Refining a nanobody against a Francisella helix-turn-helix protein

A surface that mixes charged and greasy side chains poses a double problem. A binder must cover the hydrophobic patches while giving nearby polar groups something in exchange for the water they lose. The target here, a helix-turn-helix domain-containing protein from Francisella, presents such a site, with arginines, lysines and acidic residues scattered among aromatic and aliphatic ones. All structures and binding effects described here come from computation, not measurement.

Target sequence: MKSKTQMILEHLQRGDTLSTWEAIQLYKSTRLPAVVKVLSNRGYQIENISPSKNRFGVYRLIKSKNNQTQH

Starting nanobody: EVQLVESGGGTVQPGGSLRLSCEVSGTDIRINSMGWDRQAPGKQRELVATISRRGRTAYADSVKGRFAISRDKDKNTVYLEMNNLKPEDTAVYYCDVLIRDLPSGRYTFSWGQGTQVTVSS

Predicted structure:
């Protein structure tokens, strides 16, 4: 059985964004920012792309600094 | 400029069904995810369903099994099928999209004017 952290990583690796709301509904993970912190400490580059501080966070995985894609 | 046109609201009896639609148009944009919020009188606005660019759906617990979100892959249109409607579903429903402006790479949330759904006995 995969951990919530692993399921969230695989979600992001497929190229989808993930909001804090979606993480709760899909993965029962109420602490997406903490999961993002764990993944960042493991070397994954994850950014919060939410355009509004008044709404939930929305996260995506970005390419490493040595391999950037514009598409 | 992004335009969102919502439709499909109305008044129904408990147990009834409605289908909401939202057509999104604009130039040089990519629609990253689409969804539906709702706001009942005196309540905070809440998400009820989202669909990702790749088709992954998510639902609030209060609507799971009764509501279905879908999108037309050939159009920038999102739908919400609402079945077995209950009085607590009464709200203004808003189409909600996360859009990437392709020239700048910046993201914005955009939403429509809302469509009223009323479920009354």
């Amino acid at each position: 059985m995969k951990s919530k952290t692993q399921m969230i990583l695989e979600h992001l690796q497929r190229g989808d964004t993930l909001s804090t709301w979606e993480a709760i509904q899909l993965y029962k993970s109420t602490r997406l920012p903490a999961v993002v912190k764990v993944l960042s400490n493991r070397g994954y580059q994850i950014e919060n792309i939410s355009p509004s501080k008044n709404r939930f966070g929305v996260y995506r995985l970005i390419k490493s600094k040595n391999n950037q894609t514009q598409h | 400029e992004v335009q969102l046109v919502e439709s499909g609201g109305g008044t129904v009896q408990p147990g009834g069904s409605l289908r909401l639609s939202c057509e999104v148009s604009g130039t040089d944009i990519r629609i990253n995810s689409m969804g539906w919020d709702r706001q009942a009188p005196g309540k905070q606005r809440e998400l009820v369903a989202t669909i990702s660019r790749r088709g992954r759906t998510a639902y609030a617990d209060s609507v799971k099994g009764r509501f279905a979100i879908s999108r037309d892959k050939d159009k920038n249109t999102v739908y919400l099928e609402m079945n077995n409607l209950k009085p607590e579903d009464t709200a203004v429903y808003y189409c909600d999209v996360l859009i990437r402006d392709l020239p700048s790479g910046r993201y914005t949330f955009s939403w429509g004017q809302g469509t009223q759904v009323t479920v009354s006995s």

Numbering is sequential along each chain and follows no antibody scheme. At the start, the binder's framework Asp37 and CDR3 Asp96 form salt bridges with target Arg55. Binder Leu47, Thr50 and Ala58 gather around target Trp21, while CDR3 lies against target Ile49 and Pro51. Each variant is made from, and compared with, the best design so far, called the working design.

Changing Arg54 to Gly in CDR2 is predicted to be neutral. The arginine hydrogen-bonds to the backbone of target Arg14 and rests against target Asp16. Glycine gives up those contacts but bonds to Asp16 through its own backbone, while binder Ser52 settles against Asp16 and binder Tyr107 gains a hydrogen bond to target Arg60. Gains and losses may cancel, and the working design stays as it is.

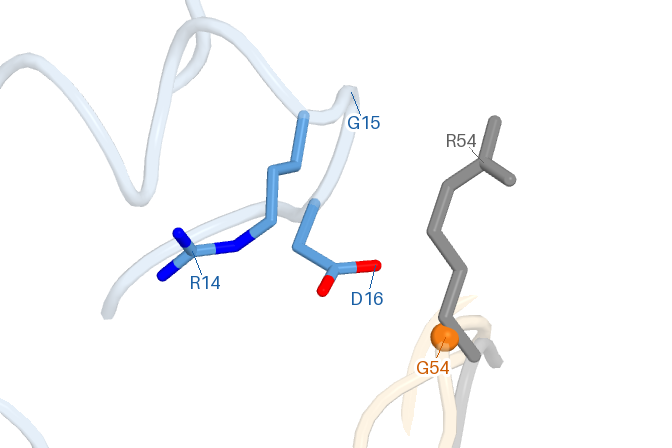
Arg54 to Gly beside target Arg14, Gly15 and Asp16, with the old side chain in gray, the new residue in orange and the target's residues in blue. Each close-up shows one of several predicted models, with close polar atoms joined by dashes; some don't hold up in repeat predictions, and the text doesn't count them.

Two CDR3 edits, Tyr107 to Ile and Thr108 to Tyr, are together expected to reduce affinity greatly. Beforehand, Tyr107 lies against target Ile49 and Thr108 only grazes target Pro51. Afterward, the nanobody cannot be placed reliably on the target. Losing a broad ring at one position or adding bulk at the next could be responsible, and both edits are dropped.

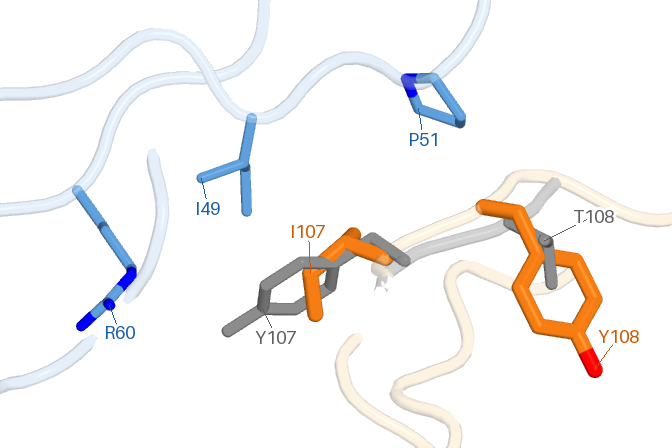
Tyr107 to Ile and Thr108 to Tyr, overlaid on the working design's pose, with target Ile49, Pro51 and Arg60.

Pairing Arg56 to Ala in CDR2 with Tyr107 to Val is predicted to be severely damaging. Alanine removes a positive charge from beside target Arg14, which in principle eases repulsion, yet no dependable binding arrangement emerges. Valine may be too short to replace the ring against target Ile49, although the paired edits leave the cause open.

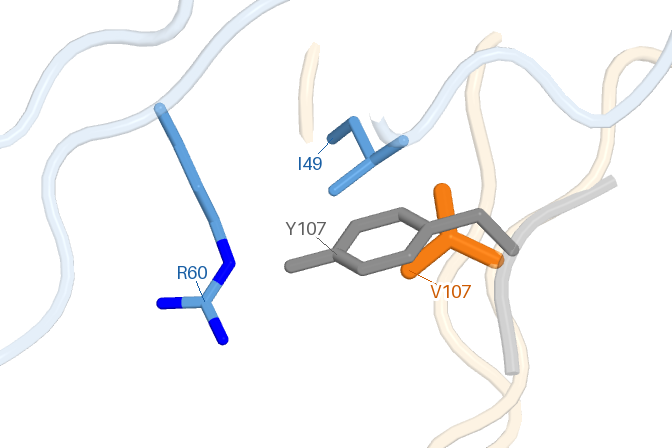
Tyr107 to Val, superimposed on the working design's pose, with target Ile49 and Arg60.

The CDR3 combination of Ser104 to Thr and Phe109 to Tyr is predicted to be beneficial. Position 104 makes no lasting target contact with either side chain. Tyrosine at 109 preserves the ring's packing against target Pro51 and Arg55 and also reaches Val58. In CDR2, binder Ser52 and Arg54 add contacts with target Asp16. Tyrosine is the likelier contributor, given its place at the interface, but neither edit is tested alone. Both enter the working design.

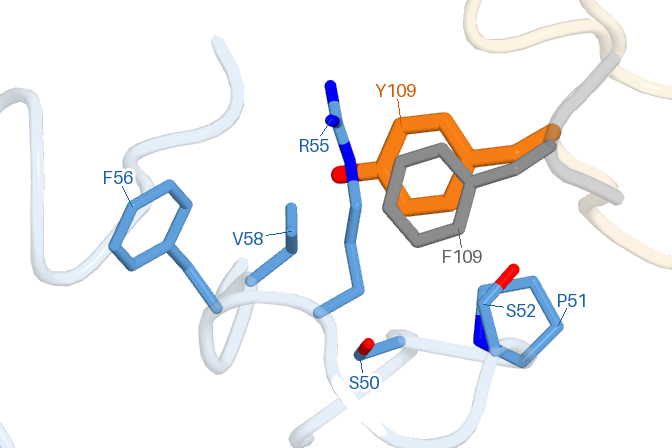
Phe109 to Tyr among target Ser50, Pro51, Ser52, Arg55, Phe56 and Val58.

With Leu98 to Ser in CDR3, the variant is inferior by the score. In the working design this leucine only brushes target Thr17, Ile49 and Val58, but with serine the placement of the binder becomes uncertain. A hydrophobic residue with light contacts may still fill space or support its loop in a way that a small polar one cannot. Leucine stays.

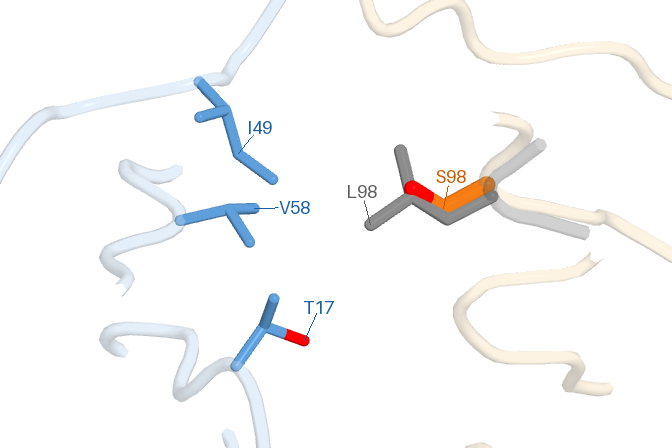
Leu98 to Ser near target Thr17, Ile49 and Val58.

Ala58 to Pro in CDR2, made together with Tyr107 to Leu, is predicted to be strongly deleterious. The alanine nestles against target Trp21 and Leu26, and the tyrosine now meets both Ile49 and Arg60 of the target. The variant yields no trustworthy complex. Proline could distort the backbone facing the target's helix, and leucine lacks the flat face that suits packing against an arginine, so either edit could be at fault.

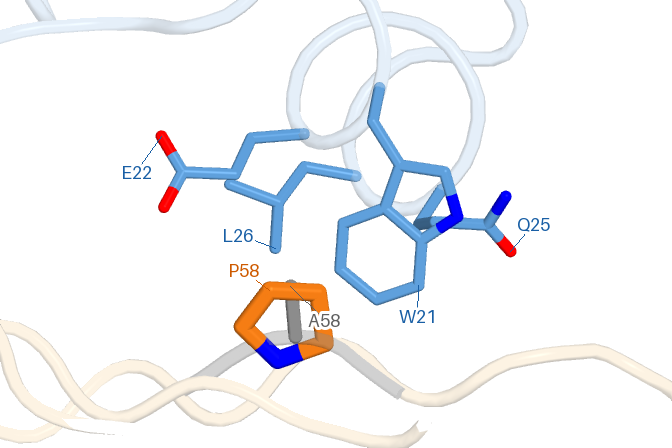
Ala58 to Pro facing target Trp21, Glu22, Gln25 and Leu26.

On its own, Tyr107 to Pro is expected to reduce affinity sharply. The ring that meets target Ile49 and Arg60 is gone, and the binding mode is no longer well defined. Here the loss belongs to position 107 alone. However, proline also restricts the backbone and removes its amide hydrogen, so loop shape may matter alongside lost packing.

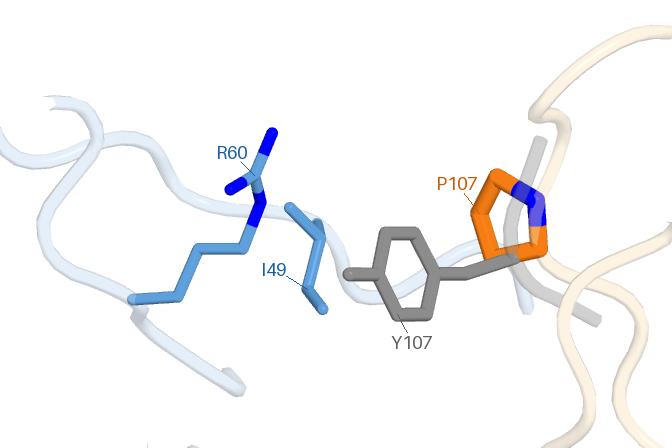
Tyr107 to Pro, laid over the working design's pose, with target Ile49 and Arg60.

Combining Met34 to Ala in CDR1 with Tyr109 to His is predicted to be tolerated, with no real gain. Neither residue at 34 engages the target steadily. Histidine keeps the contact with target Pro51 but not those with Arg55 and Val58. Elsewhere, binder Ala58 trades target Trp21 for Gln25, and some packing against target Asp16 and Arg60 is lost. A ring against Pro51 may be most of what position 109 needs. The working design is unchanged.

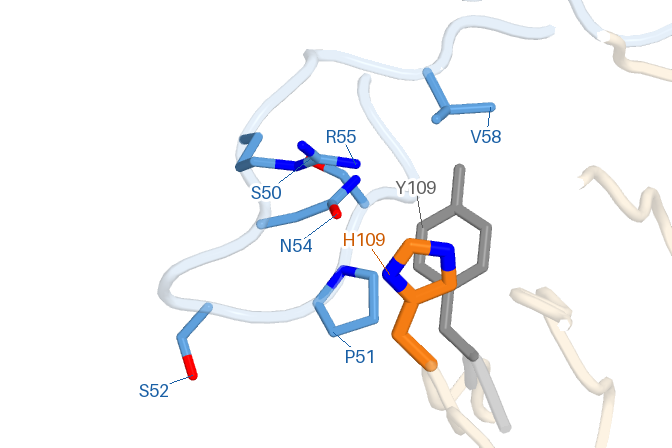
Tyr109 to His with target Ser50, Pro51, Ser52, Asn54, Arg55 and Val58.

A variant carrying Thr50 to Ile in CDR2 and Asp96 to Thr in CDR3 is far inferior by the score. Thr50 both touches target Trp21 and hydrogen-bonds to target Glu22, while Asp96 pairs with target Arg55. Isoleucine has no hydroxyl for the hydrogen bond, and threonine has no charge for the salt bridge. Either loss might explain why the variant finds no convincing position on the target.

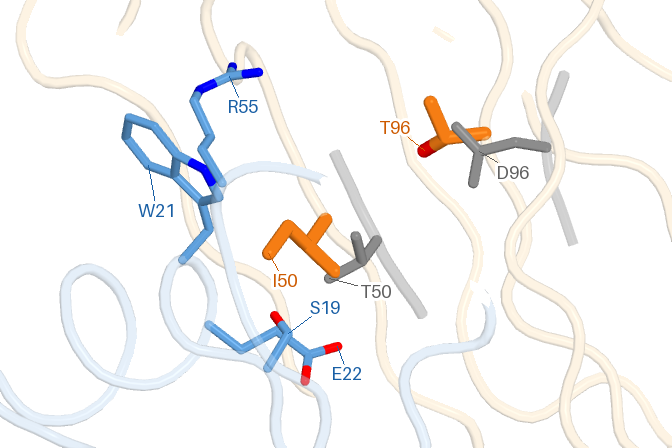
Thr50 to Ile and Asp96 to Thr with target Ser19, Trp21, Glu22 and Arg55.

Tyr59 to Asn in CDR2 plus Thr108 to Ser is expected to leave affinity about the same. Before and after, position 59 skims target Trp21 and Gln25, and position 108 skims target Pro51. Such marginal contacts probably explain the tolerance. Binder Tyr109 also loses target Val58 without evident cost, again suggesting that this contact is dispensable. Neither edit is kept.

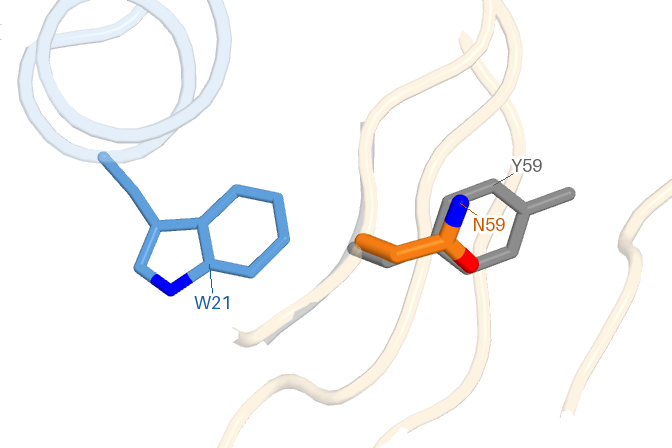
Tyr59 to Asn next to target Trp21.

The single edit Arg56 to Tyr is predicted to be neutral. Arginine leans on target Leu26 but sits near the like charge of target Arg14. Tyrosine instead lies against target His11 and Arg14 and hydrogen-bonds to the latter. That looks attractive locally, but the Leu26 contact disappears, as does packing by binder Ser52 on target Asp16 and by binder Tyr109 on target Val58. The exchange appears to be even, and it is not adopted.

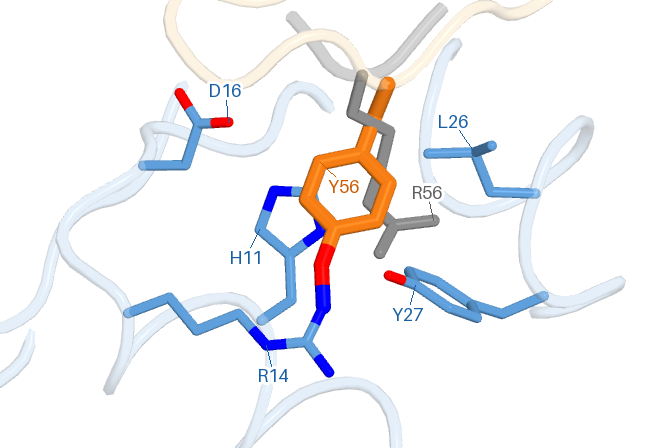
Arg56 to Tyr amid target His11, Arg14, Asp16, Leu26 and Tyr27.

Together, Asp96 to Arg and Tyr109 to Pro are predicted to be deleterious. The first turns a salt-bridge partner of target Arg55 into a like charge, and the second removes the ring that covers target Pro51, Arg55 and Val58. The modelled complex is too uncertain to show new contacts, so repulsion and lost packing remain plausible causes that cannot be separated.

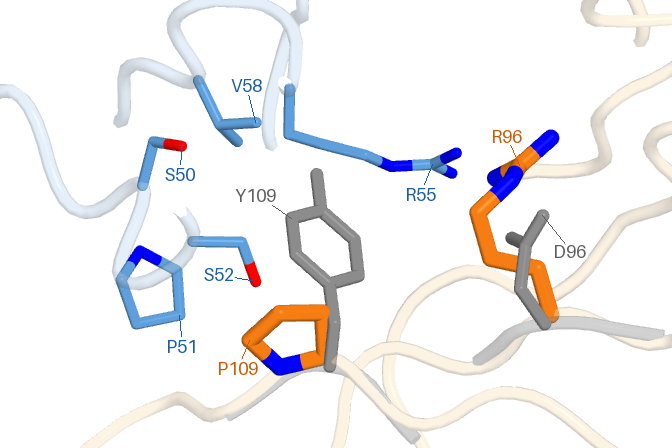
Tyr109 to Pro and Asp96 to Arg, overlaid on the working design's pose, with target Ser50, Pro51, Ser52, Arg55 and Val58.

Ser33 to Thr in CDR1, joined by Tyr107 to Trp, is expected to enhance affinity. Where serine has no stable contact, threonine hydrogen-bonds to target Thr17. Tryptophan retains target Ile49 and Arg60, extends to Pro51, and forms a backbone-to-backbone hydrogen bond with target Ser52. A preference for a broad aromatic face at 107 would fit the poor results with Ile, Val, Leu and Pro, though Thr33 may share the credit. This variant becomes the working design.

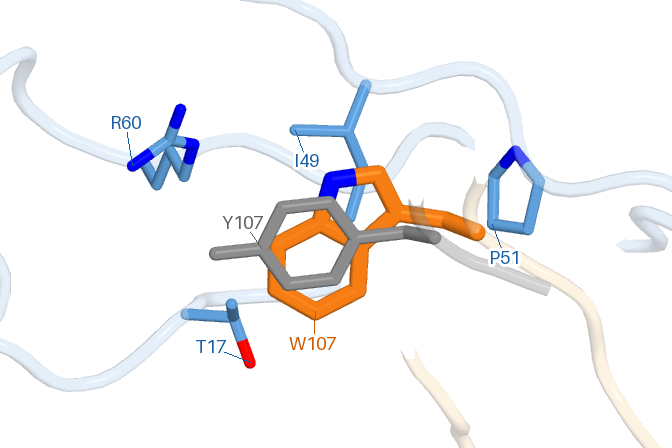
Tyr107 to Trp with target Thr17, Ile49, Pro51 and Arg60.

Editing the binder's Ser52 to Tyr in CDR2 is predicted to be damaging. The serine hydrogen-bonds to target Asp16, whereas tyrosine presses against target His11, Asp16 and Glu22 and hydrogen-bonds to Glu22. The nanobody shifts, gaining contacts that include a salt bridge from its Asp61 to target Lys28. In return, binder Asp37 loses its bridge to target Arg55 and binder Leu47 leaves target Phe56. The bulky ring seems to buy new contacts at the price of more valuable ones, and serine is retained.

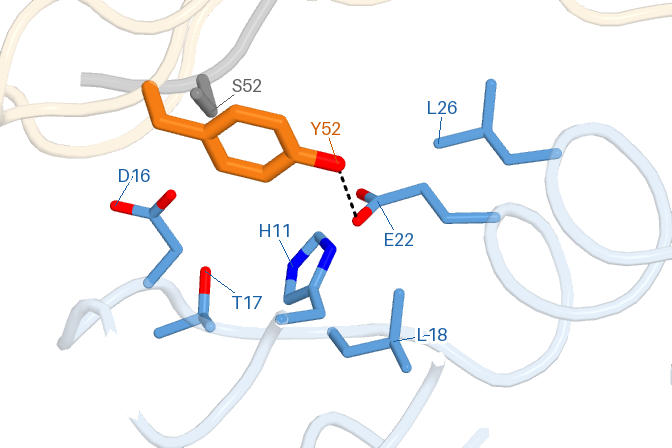
Binder Ser52 to Tyr with target His11, Asp16, Thr17, Leu18, Glu22 and Leu26.

Thr33 to His with Thr108 to Gln gives a variant that is inferior by the score. Histidine exchanges the hydrogen bond to target Thr17 for bonding and packing with target Glu22. Thr108, which in this working design hydrogen-bonds to target Ser52, gives way to a glutamine that scarcely reaches target Pro51. Extra CDR2 packing against target His11 and Glu22 apparently fails to compensate, and both threonines stay.

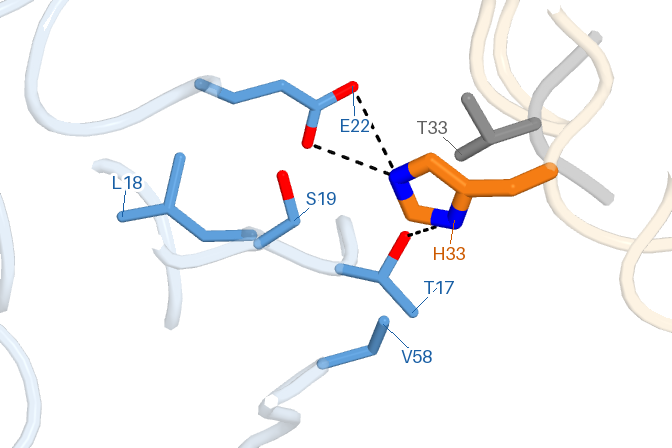
Thr33 to His near target Thr17, Leu18, Ser19, Glu22 and Val58.

Arg56 to Thr, made alone, is predicted to be advantageous. Threonine keeps the packing against target Leu26 while removing the positive charge beside target Arg14. Tyrosine and alanine also remove that charge without a net gain, though in earlier backgrounds and, for alanine, alongside another edit. The benefit may therefore come from easing repulsion while still reaching Leu26. The edit is carried forward.

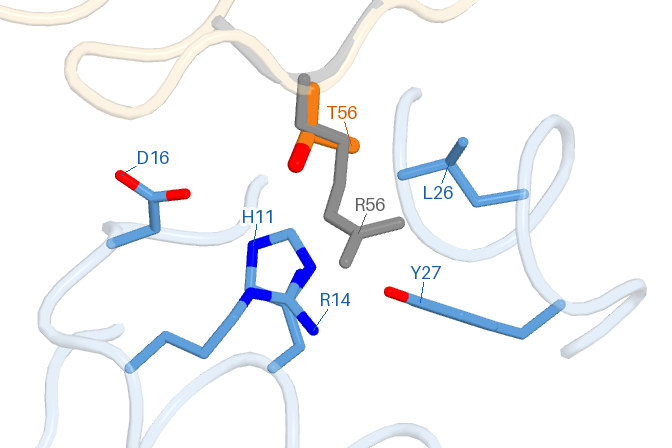
Arg56 to Thr with target His11, Arg14, Asp16, Leu26 and Tyr27.

The resulting design is the best overall, far superior to the start by the score, and its interface is predicted with confidence. It carries Ser33 to Thr, Arg56 to Thr, Ser104 to Thr, Tyr107 to Trp and Phe109 to Tyr.

Final nanobody: EVQLVESGGGTVQPGGSLRLSCEVSGTDIRINTMGWDRQAPGKQRELVATISRRGTTAYADSVKGRFAISRDKDKNTVYLEMNNLKPEDTAVYYCDVLIRDLPTGRWTYSWGQGTQVTVSS

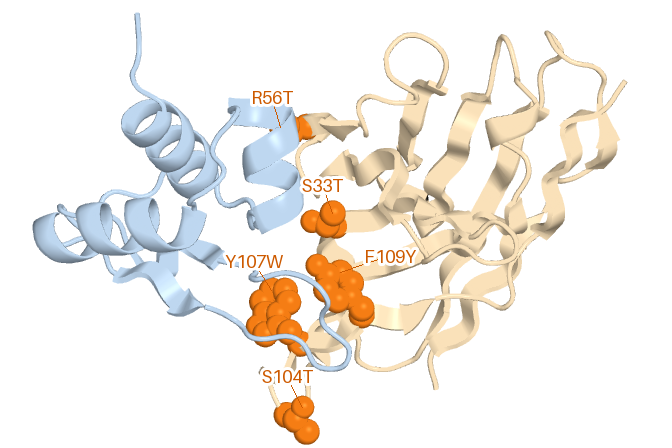
The whole final complex, with the target in pale blue, the binder in pale orange and side chains that differ from the start as orange spheres.

For this target, the predictions favor a CDR3 that covers the loop around target Ile49 and Pro51, with a large aromatic at binder position 107, a ring such as tyrosine or histidine at 109, and leucine at 98. In the final model, binder residues 107 to 109 also hydrogen-bond to target Ser52. The favored designs keep binder Asp37 and Asp96 paired with target Arg55, and binder Leu47 against target Trp21 and Phe56. In CDR1 and CDR2 they use small hydroxyl-bearing side chains: Thr33 for target Thr17, Thr50 for target Trp21 and Glu22, Ser52 for target Asp16, and Thr56 for target Leu26.

The predictions disfavor proline at binder position 107, serine at 98, a bulky ring at 52 and arginine at 56. On the less direct evidence of paired edits, they also argue against aliphatic residues at 107, proline at 58 or 109, and giving up the acid at 96.